Scientist: The target is a HEPN domain-containing protein from Chloroflexota, and the site is a mostly helical surface mixing hydrophobic and charged side chains. The binder is a nanobody.

The target sequence is MNSRHTWQQEYQSEIEHAELARLNGNAGMARVCARRAAGIVIGEYLARHGYSKLTHSAYDRIALFNRLPEVDQGLKIIAQHFLLKVNKNHEFAQDLDLIKDAQILKKTLLTNEN

The starting nanobody is QVQLVESGGGLVQPGGSLRLSCAASGFTFIIIRMGWYRQAPGKQRELVARFYTVGVTDYADSVKGRFTISGDNAKNTVYLQMNSLKPEDTAVYYCNALAALDPTGLNVGSYWGQGTQVTVSS

The two are predicted to dock like this:
């Protein structure tokens, strides 16, 4: 099985599910699906750059990603958006677009050459 | 204290062009994105274009092909080139900046300019 096709299909599925959830007013599911999409992208990036991808946790992947000195600070901060809690601290959540954030990570971190 | 200084609005005939600019200052860490929103009387504020400092742009469908957003990260400034203007583009245009307030990225602020009027009329 071609691993590139596997992660791309899973990423696309999570993006589509996130978009449908948002359209249906289910912000919680939209956030969950967008975080899964970001985890898939960061996991593939880490694997391409010789880091372990044994963990399935988006939180662990983002933690490792944020320690990499070669990664642009703006991308690290975009990745941290997926860890924000849904409570009073998310009063600014309306200004965040987690689906777009996941798409930016994919576009910036992974070339379409693969 | 974050400040957004907008310029470039005005009155123009249909088919004309305007260039908006917005410069950000006073932020405590880094700007993640800057962009333009617009609000016509009696309507909700809507996205026009966003510029992420990592180089990615985003446009509303209604302005694609006519408007171009660009940025100068060294000056924390974005520009909106508006071509082929239509009467339905008439609105107050607001600059917006999304900034991280510290390196953790968990402390994010959204800041708005005062708005600049764009009027497209014969």
């Amino acid at each position: 099985m071609n691993s590139r096709h596997t992660w791309q299909q899973e990423y696309q599925s999570e993006i589509e599910h996130a978009e449908l959830a948002r359209l249906n007013g289910n912000a919680g599911m939209a956030r969950v699906c967008a975080r899964r999409a970001a985890g898939i992208v960061i996991g593939e990036y880490l694997a391409r750059h010789g880091y372990s991808k044994l963990t399935h946790s988006a939180y662990d992947r983002i933690a490792l990603f944020n320690r990499l000195p070669e990664v642009d600070q703006g991308l690290k901060i975009i990745a941290q958006h997926f860890l924000l809690k849904v409570n009073k601290n998310h009063e600014f959540a309306q200004d965040l677009d987690l689906i777009k954030d996941a798409q930016i990570l994919k576009k910036t971190l992974l070339t379409n050459e693969n | 204290q974050v400040q957004l200084v907008e310029s470039g609005g005005g009155l123009v005939q249909p088919g004309g062009s305007l260039r908006l600019s917005c410069a950000a200052s006073g932020f405590t860490f880094i700007i993640i994105r800057m962009g333009w929103y617009r609000q016509a009387p009696g309507k909700q504020r809507e996205l026009v274009a966003r510029f992420y400092t990592v180089g990615v742009t985003d446009y509303a469908d209604s302005v694609k092909g006519r408007f171009t957003i660009s940025g100068d990260n060294a000056k924390n400034t974005v520009y909106l080139q508006m071509n082929s203007l239509k009467p339905e583009d008439t609105a107050v245009y607001y600059c917006n900046a999304l900034a991280a307030l510290d390196p953790t990225g968990l402390n994010v602020g959204s800041y708005w300019g005062q708005g600049t009027q764009v009027t497209v009329s014969s």

Colleague: All structures and changes in binding here come from computation, not measurement. Numbering runs sequentially along each chain, with no antibody scheme. Each variant is compared with the parent sequence, the best design so far.

Scientist: Take I30M, A100S and P103A. In CDR1, Ile30 rests against the target's Gln73 and Ile77. In CDR3, Ala100 touches that Ile77, and Pro103's backbone hydrogen-bonds to that Gln73. Does this variant outperform the starting nanobody?

Colleague: It is predicted to, and all three edits carry forward. Met30 touches only the target's Gln73, while Ser100 and Ala103 keep the old contacts. That doesn't explain the gain, and no single edit can take credit.

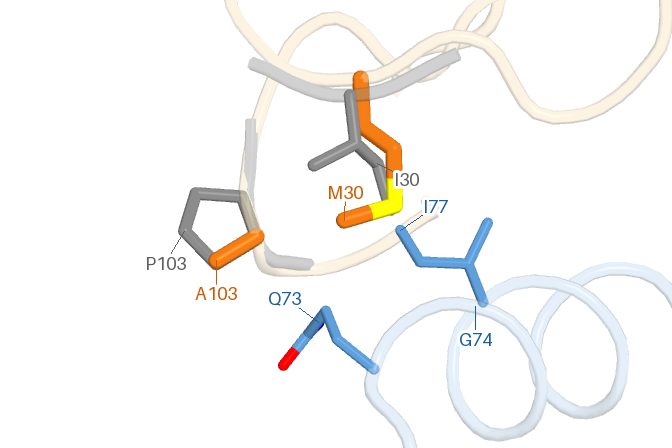
I30M and P103A near Gln73 and Ile77, with old side chains gray, new ones orange and target residues blue. Here and below, any dashes link polar atoms that lie close in one sampled model; the text follows the consensus of the predictions, so the two can differ.

Scientist: Ile32 meets the target's Ile77 and Ile78, Val54 in CDR2 meets its Gly74, Leu75 and Ile78, and Ser110 in CDR3 hydrogen-bonds to its Asp95. With I32F, V54I and S110T, would binding get stronger?

Colleague: No, it is predicted to weaken sharply, leaving no reliable binding pose. All three side chains grow, so crowding is plausible.

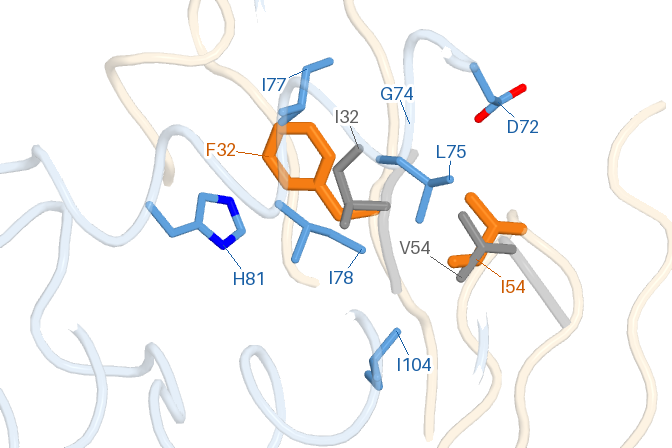
V54I and I32F beside target Gly74, Leu75, Ile77 and Ile78.

Scientist: Tyr52 in CDR2 lies against the target's Lys100 and Ile104. Would Y52L tighten or loosen the grip?

Colleague: Loosen it greatly, in the prediction, and the nanobody's placement becomes uncertain. Leucine is hydrophobic too, but probably cannot replace a broad ring lying along those side chains.

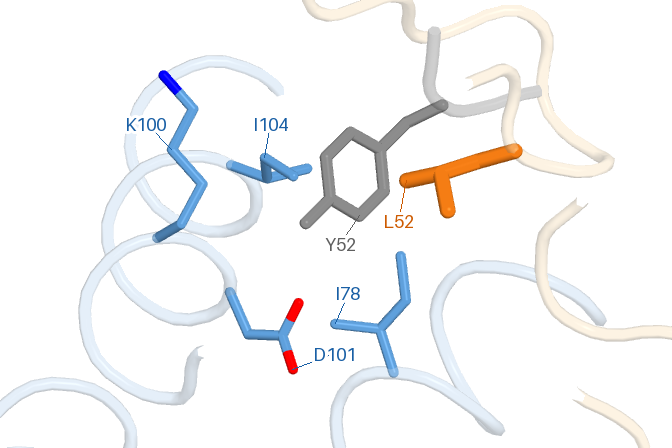
Y52L beside target Lys100 and Ile104.

Scientist: Asp58 in CDR2 forms a salt bridge with the target's Lys100 but sits near its like-charged Asp97. Is it correct to say D58N outperforms the parent sequence?

Colleague: No, it is predicted to do far worse, with no convincing pose. The attraction to lysine likely matters more than relieving any repulsion.

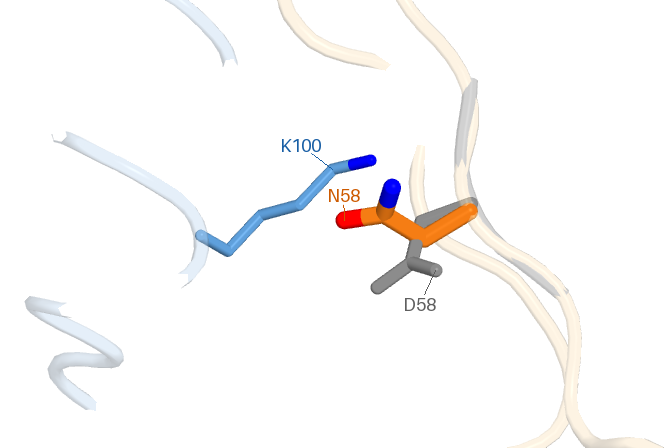
D58N laid onto the earlier design's pose, beside target Lys100.

Scientist: Arg33 in CDR1 hydrogen-bonds to the target's Asp95 backbone. In CDR3, Leu106 contacts the target's Leu84, and Val108 grazes its His81, Leu84 and Leu96. Would R33T, L106Y and V108I strengthen binding?

Colleague: No, predicted binding is far weaker, and no dependable complex emerges. Losing arginine's reach or adding bulk in CDR3 could be responsible.

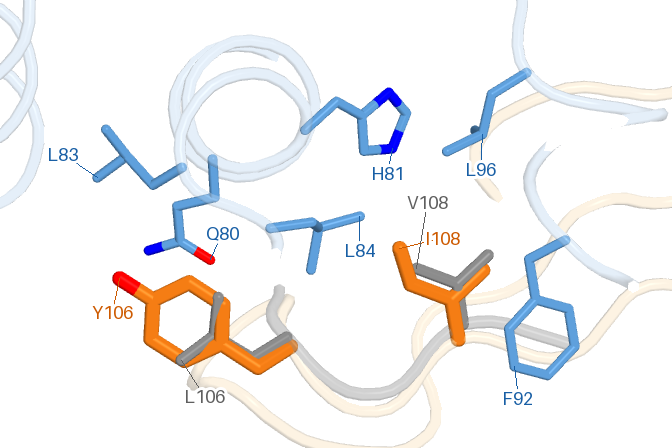
L106Y and V108I near target His81, Leu84 and Leu96.

Scientist: Met30 leans on the target's Gln73. Would M30Q tighten or loosen the hold?

Colleague: The modelled hold loosens drastically, without a clear pose. Glutamine is similar in length but polar, suggesting that this position needs a hydrophobic side chain.

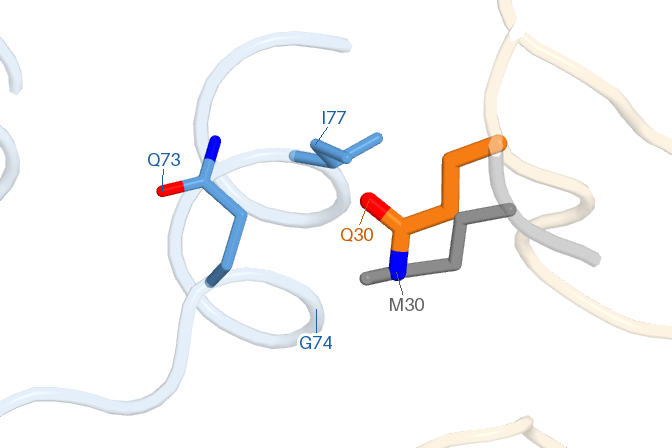
M30Q near target Gln73 and Ile77.

Scientist: R33T alone replaces the arginine that reaches the target's Asp95 backbone. Does that beat the parent sequence?

Colleague: No, it falls far behind in the prediction and can't be placed reliably. Threonine is probably too short to make that hydrogen bond.

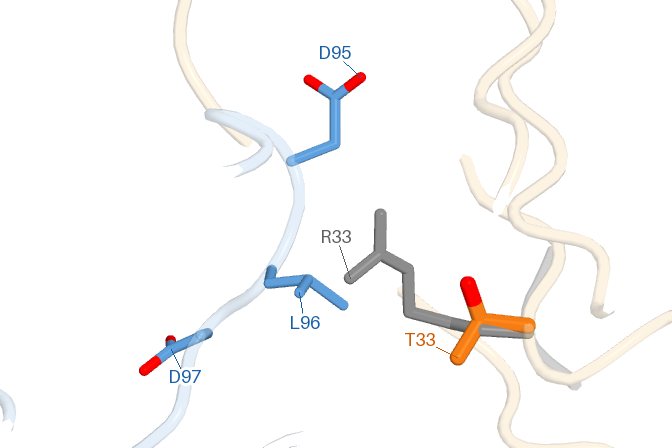
R33T near target Asp95, Leu96 and Asp97.

Scientist: In CDR2, Arg50 pairs with the target's Asp97, and Asp58 with its Lys100. If the binder carried R50H and D58V, would binding get stronger?

Colleague: No, it is expected to weaken severely, with no trustworthy pose. Histidine is mostly neutral and valine uncharged, so both salt bridges presumably disappear.

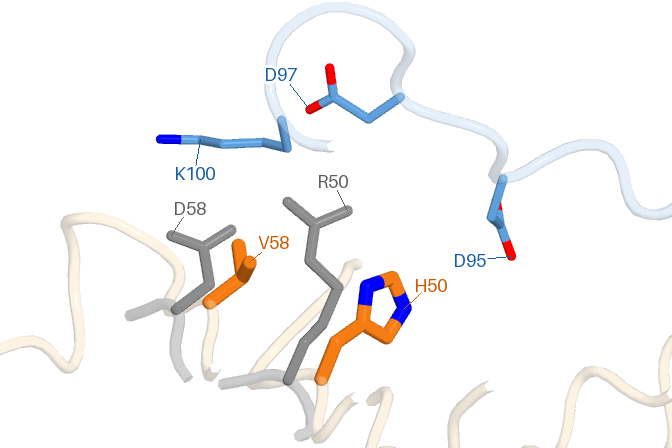
D58V and R50H near target Asp97 and Lys100.

Scientist: Val108 brushes the target's His81, Leu84 and Leu96, while its neighbor Gly109 has no lasting contact. Would V108T with G109K tighten or loosen the grip?

Colleague: Tighten it, by the prediction, so both join the parent sequence. Thr108 only grazes the target's His81, and Lys109 finds no regular partner. A hydroxyl may suit the histidine's surroundings, but the contacts don't establish why the pair helps.

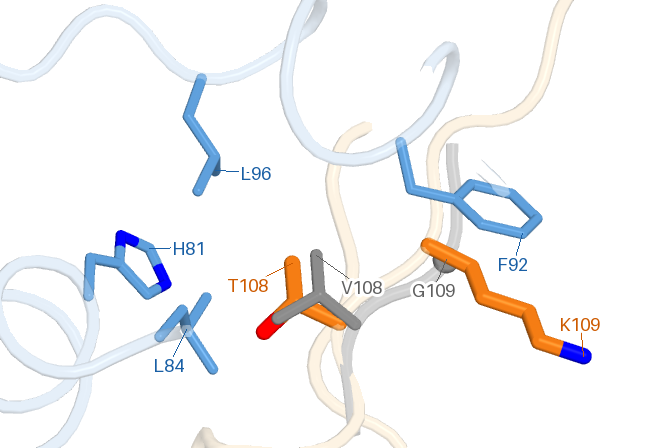
V108T and G109K near target His81, Leu84 and Leu96.

Scientist: Consider R50N, A103H and S110N. Arg50 bridges to the target's Asp97, Ala103's backbone bonds to its Gln73, and Ser110 bonds to its Asp95. Does this variant outperform the parent sequence?

Colleague: No, it is predicted to underperform. Asn50 loses steady contact, His103 merely skims the target, and Asn110 touches target Asp95 without the hydrogen bond. Those lost polar links probably account for the decline.

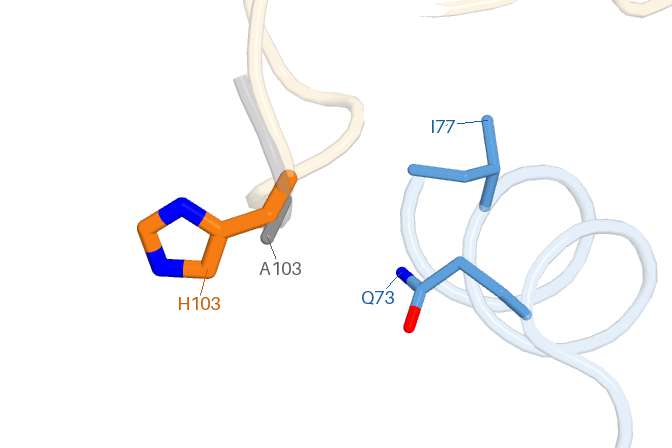
A103H near target Gln73 and Ile77.

Scientist: Thr104 in CDR3 just reaches the target's Gln80. Would T104S make binding stronger?

Colleague: No, predicted binding stays about the same, so threonine remains. Serine makes the same glancing contact, suggesting that the methyl group contributes little.

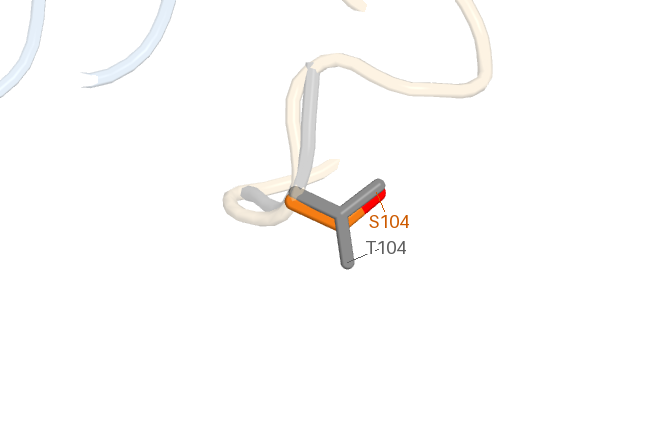
T104S, with no target residue close enough to draw.

Scientist: The binder's Ser100 sits against the target's Ile77. Would S100G tighten or loosen the grip?

Colleague: The computed grip is far looser, and the pose is in doubt. Glycine removes the side chain and may leave CDR3 too flexible.

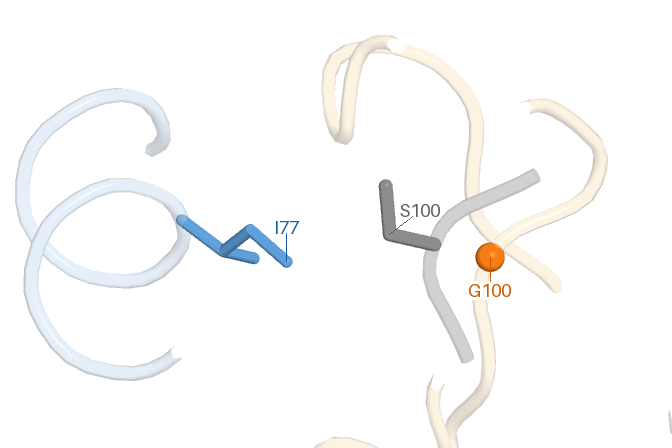
S100G beside target Ile77.

Scientist: Thr28 in CDR1 has no consistent contact with the target. Is it correct to say T28I outperforms the parent sequence?

Colleague: Correct, as predicted, and the edit is kept. Ile28 has no steady partner either, though Leu106 now rests on the target's Gln80. The benefit may be indirect, since local contacts don't explain it.

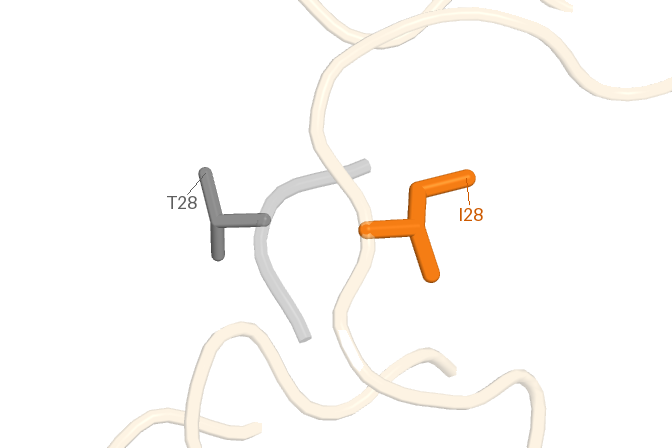
T28I, with no target residue near enough to show.

Scientist: In CDR3, Gly105 lightly touches the target's Ile77 and His81, and Leu106 meets its Gln80. With G105N and L106I, would binding strengthen?

Colleague: No, modelled binding drops steeply, with no credible pose. The loop may need glycine's flexibility or leucine's shape, but this variant can't separate them.

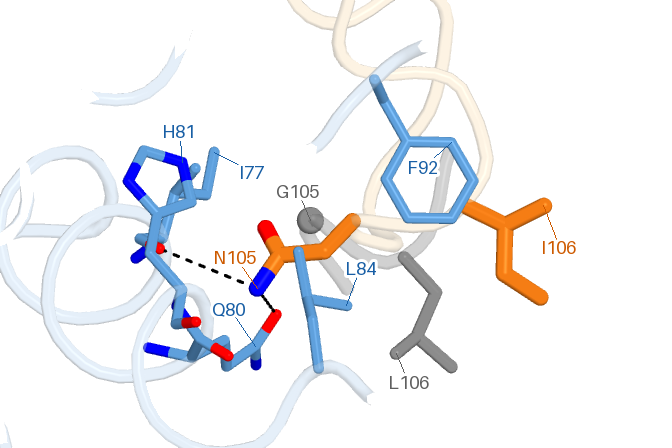
G105N and L106I near target Ile77, Gln80 and His81.

Scientist: In the current parent sequence, the binder's Thr108 touches and hydrogen-bonds to the target's His81. Would T108A tighten or loosen the hold?

Colleague: Loosen it a great deal, the prediction says. Ala108 contacts the target's Phe92 instead. Target Ile78 trades the binder's Ile32 for Val54, and binder Asp58 sits near the like-charged target Asp97. Losing the hydroxyl's bond plausibly unsettles the fit.

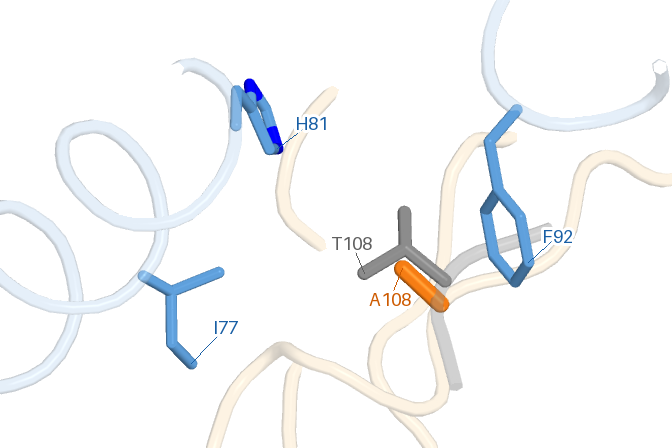
T108A near target His81 and Phe92.

Scientist: Met30 contacts the target's Gln73, Arg33 its Asp95 backbone, and Ser100 its Ile77. Does a variant with M30S, R33T and S100A outperform the parent sequence?

Colleague: No, it is predicted to fare far worse, and its placement is unresolved. R33T was very damaging alone and may be explanation enough, though a polar residue at 30 could contribute.

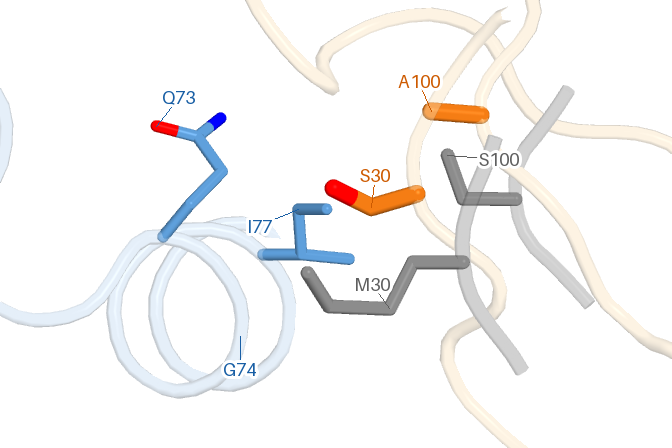
M30S and S100A near target Gln73 and Ile77.

Scientist: Arg50 forms its salt bridge with the target's Asp97, and Leu106 lies on the target's Gln80. Would R50H with L106F strengthen binding?

Colleague: No, it is expected to weaken. Phe106 spreads across the target's Gln80, Leu83 and Leu84, and other packing appears. But His50 loses the salt bridge, Arg33 its hydrogen bond, and Asp58 its packing against target Lys100. The added contacts apparently don't compensate.

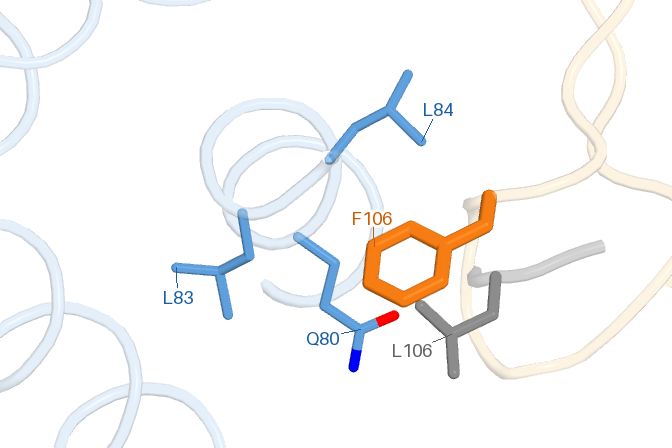
L106F beside target Gln80, Leu83 and Leu84.

Scientist: Which design comes out best overall?

Colleague: The one carrying T28I, I30M, A100S, P103A, V108T and G109K. It is predicted to bind far better than the start, with moderate confidence in its modelled interface.

Its sequence is QVQLVESGGGLVQPGGSLRLSCAASGFIFMIIRMGWYRQAPGKQRELVARFYTVGVTDYADSVKGRFTISGDNAKNTVYLQMNSLKPEDTAVYYCNALASLDATGLNTKSYWGQGTQVTVSS

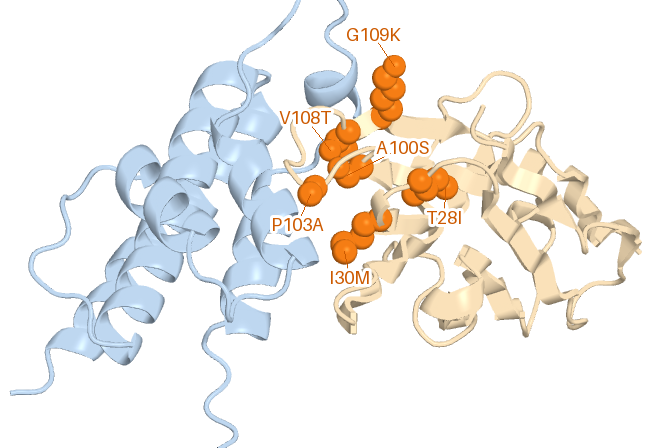
The final complex, with the target pale blue, the binder pale orange and side chains that differ from the start as orange spheres.

Scientist: What does this target want from a binder?

Colleague: The predictions favor hydrophobic packing combined with well-placed polar links. The binder's Phe29, Met30, Ile32 and Val54 cover the target helix from Gln73 to Ile78, helped by a small side chain at binder position 100. Aromatic Tyr52 lies against the target's Lys100 and Ile104.

For charge, they favor positive Arg50 facing the target's Asp97 and negative Asp58 facing its Lys100. For hydrogen bonds, they favor long Arg33 reaching the target's Asp95 backbone and a hydroxyl on Thr108 for its His81. Ser110 also bonds to target Asp95, though it is never edited alone. Elsewhere on the binder, isoleucine beats threonine at 28, and 104 accepts serine or threonine.

They argue against glutamine at 30, leucine at 52, glycine at 100, alanine at 108, shortening Arg33, or giving up either salt bridge, even in exchange for more packing.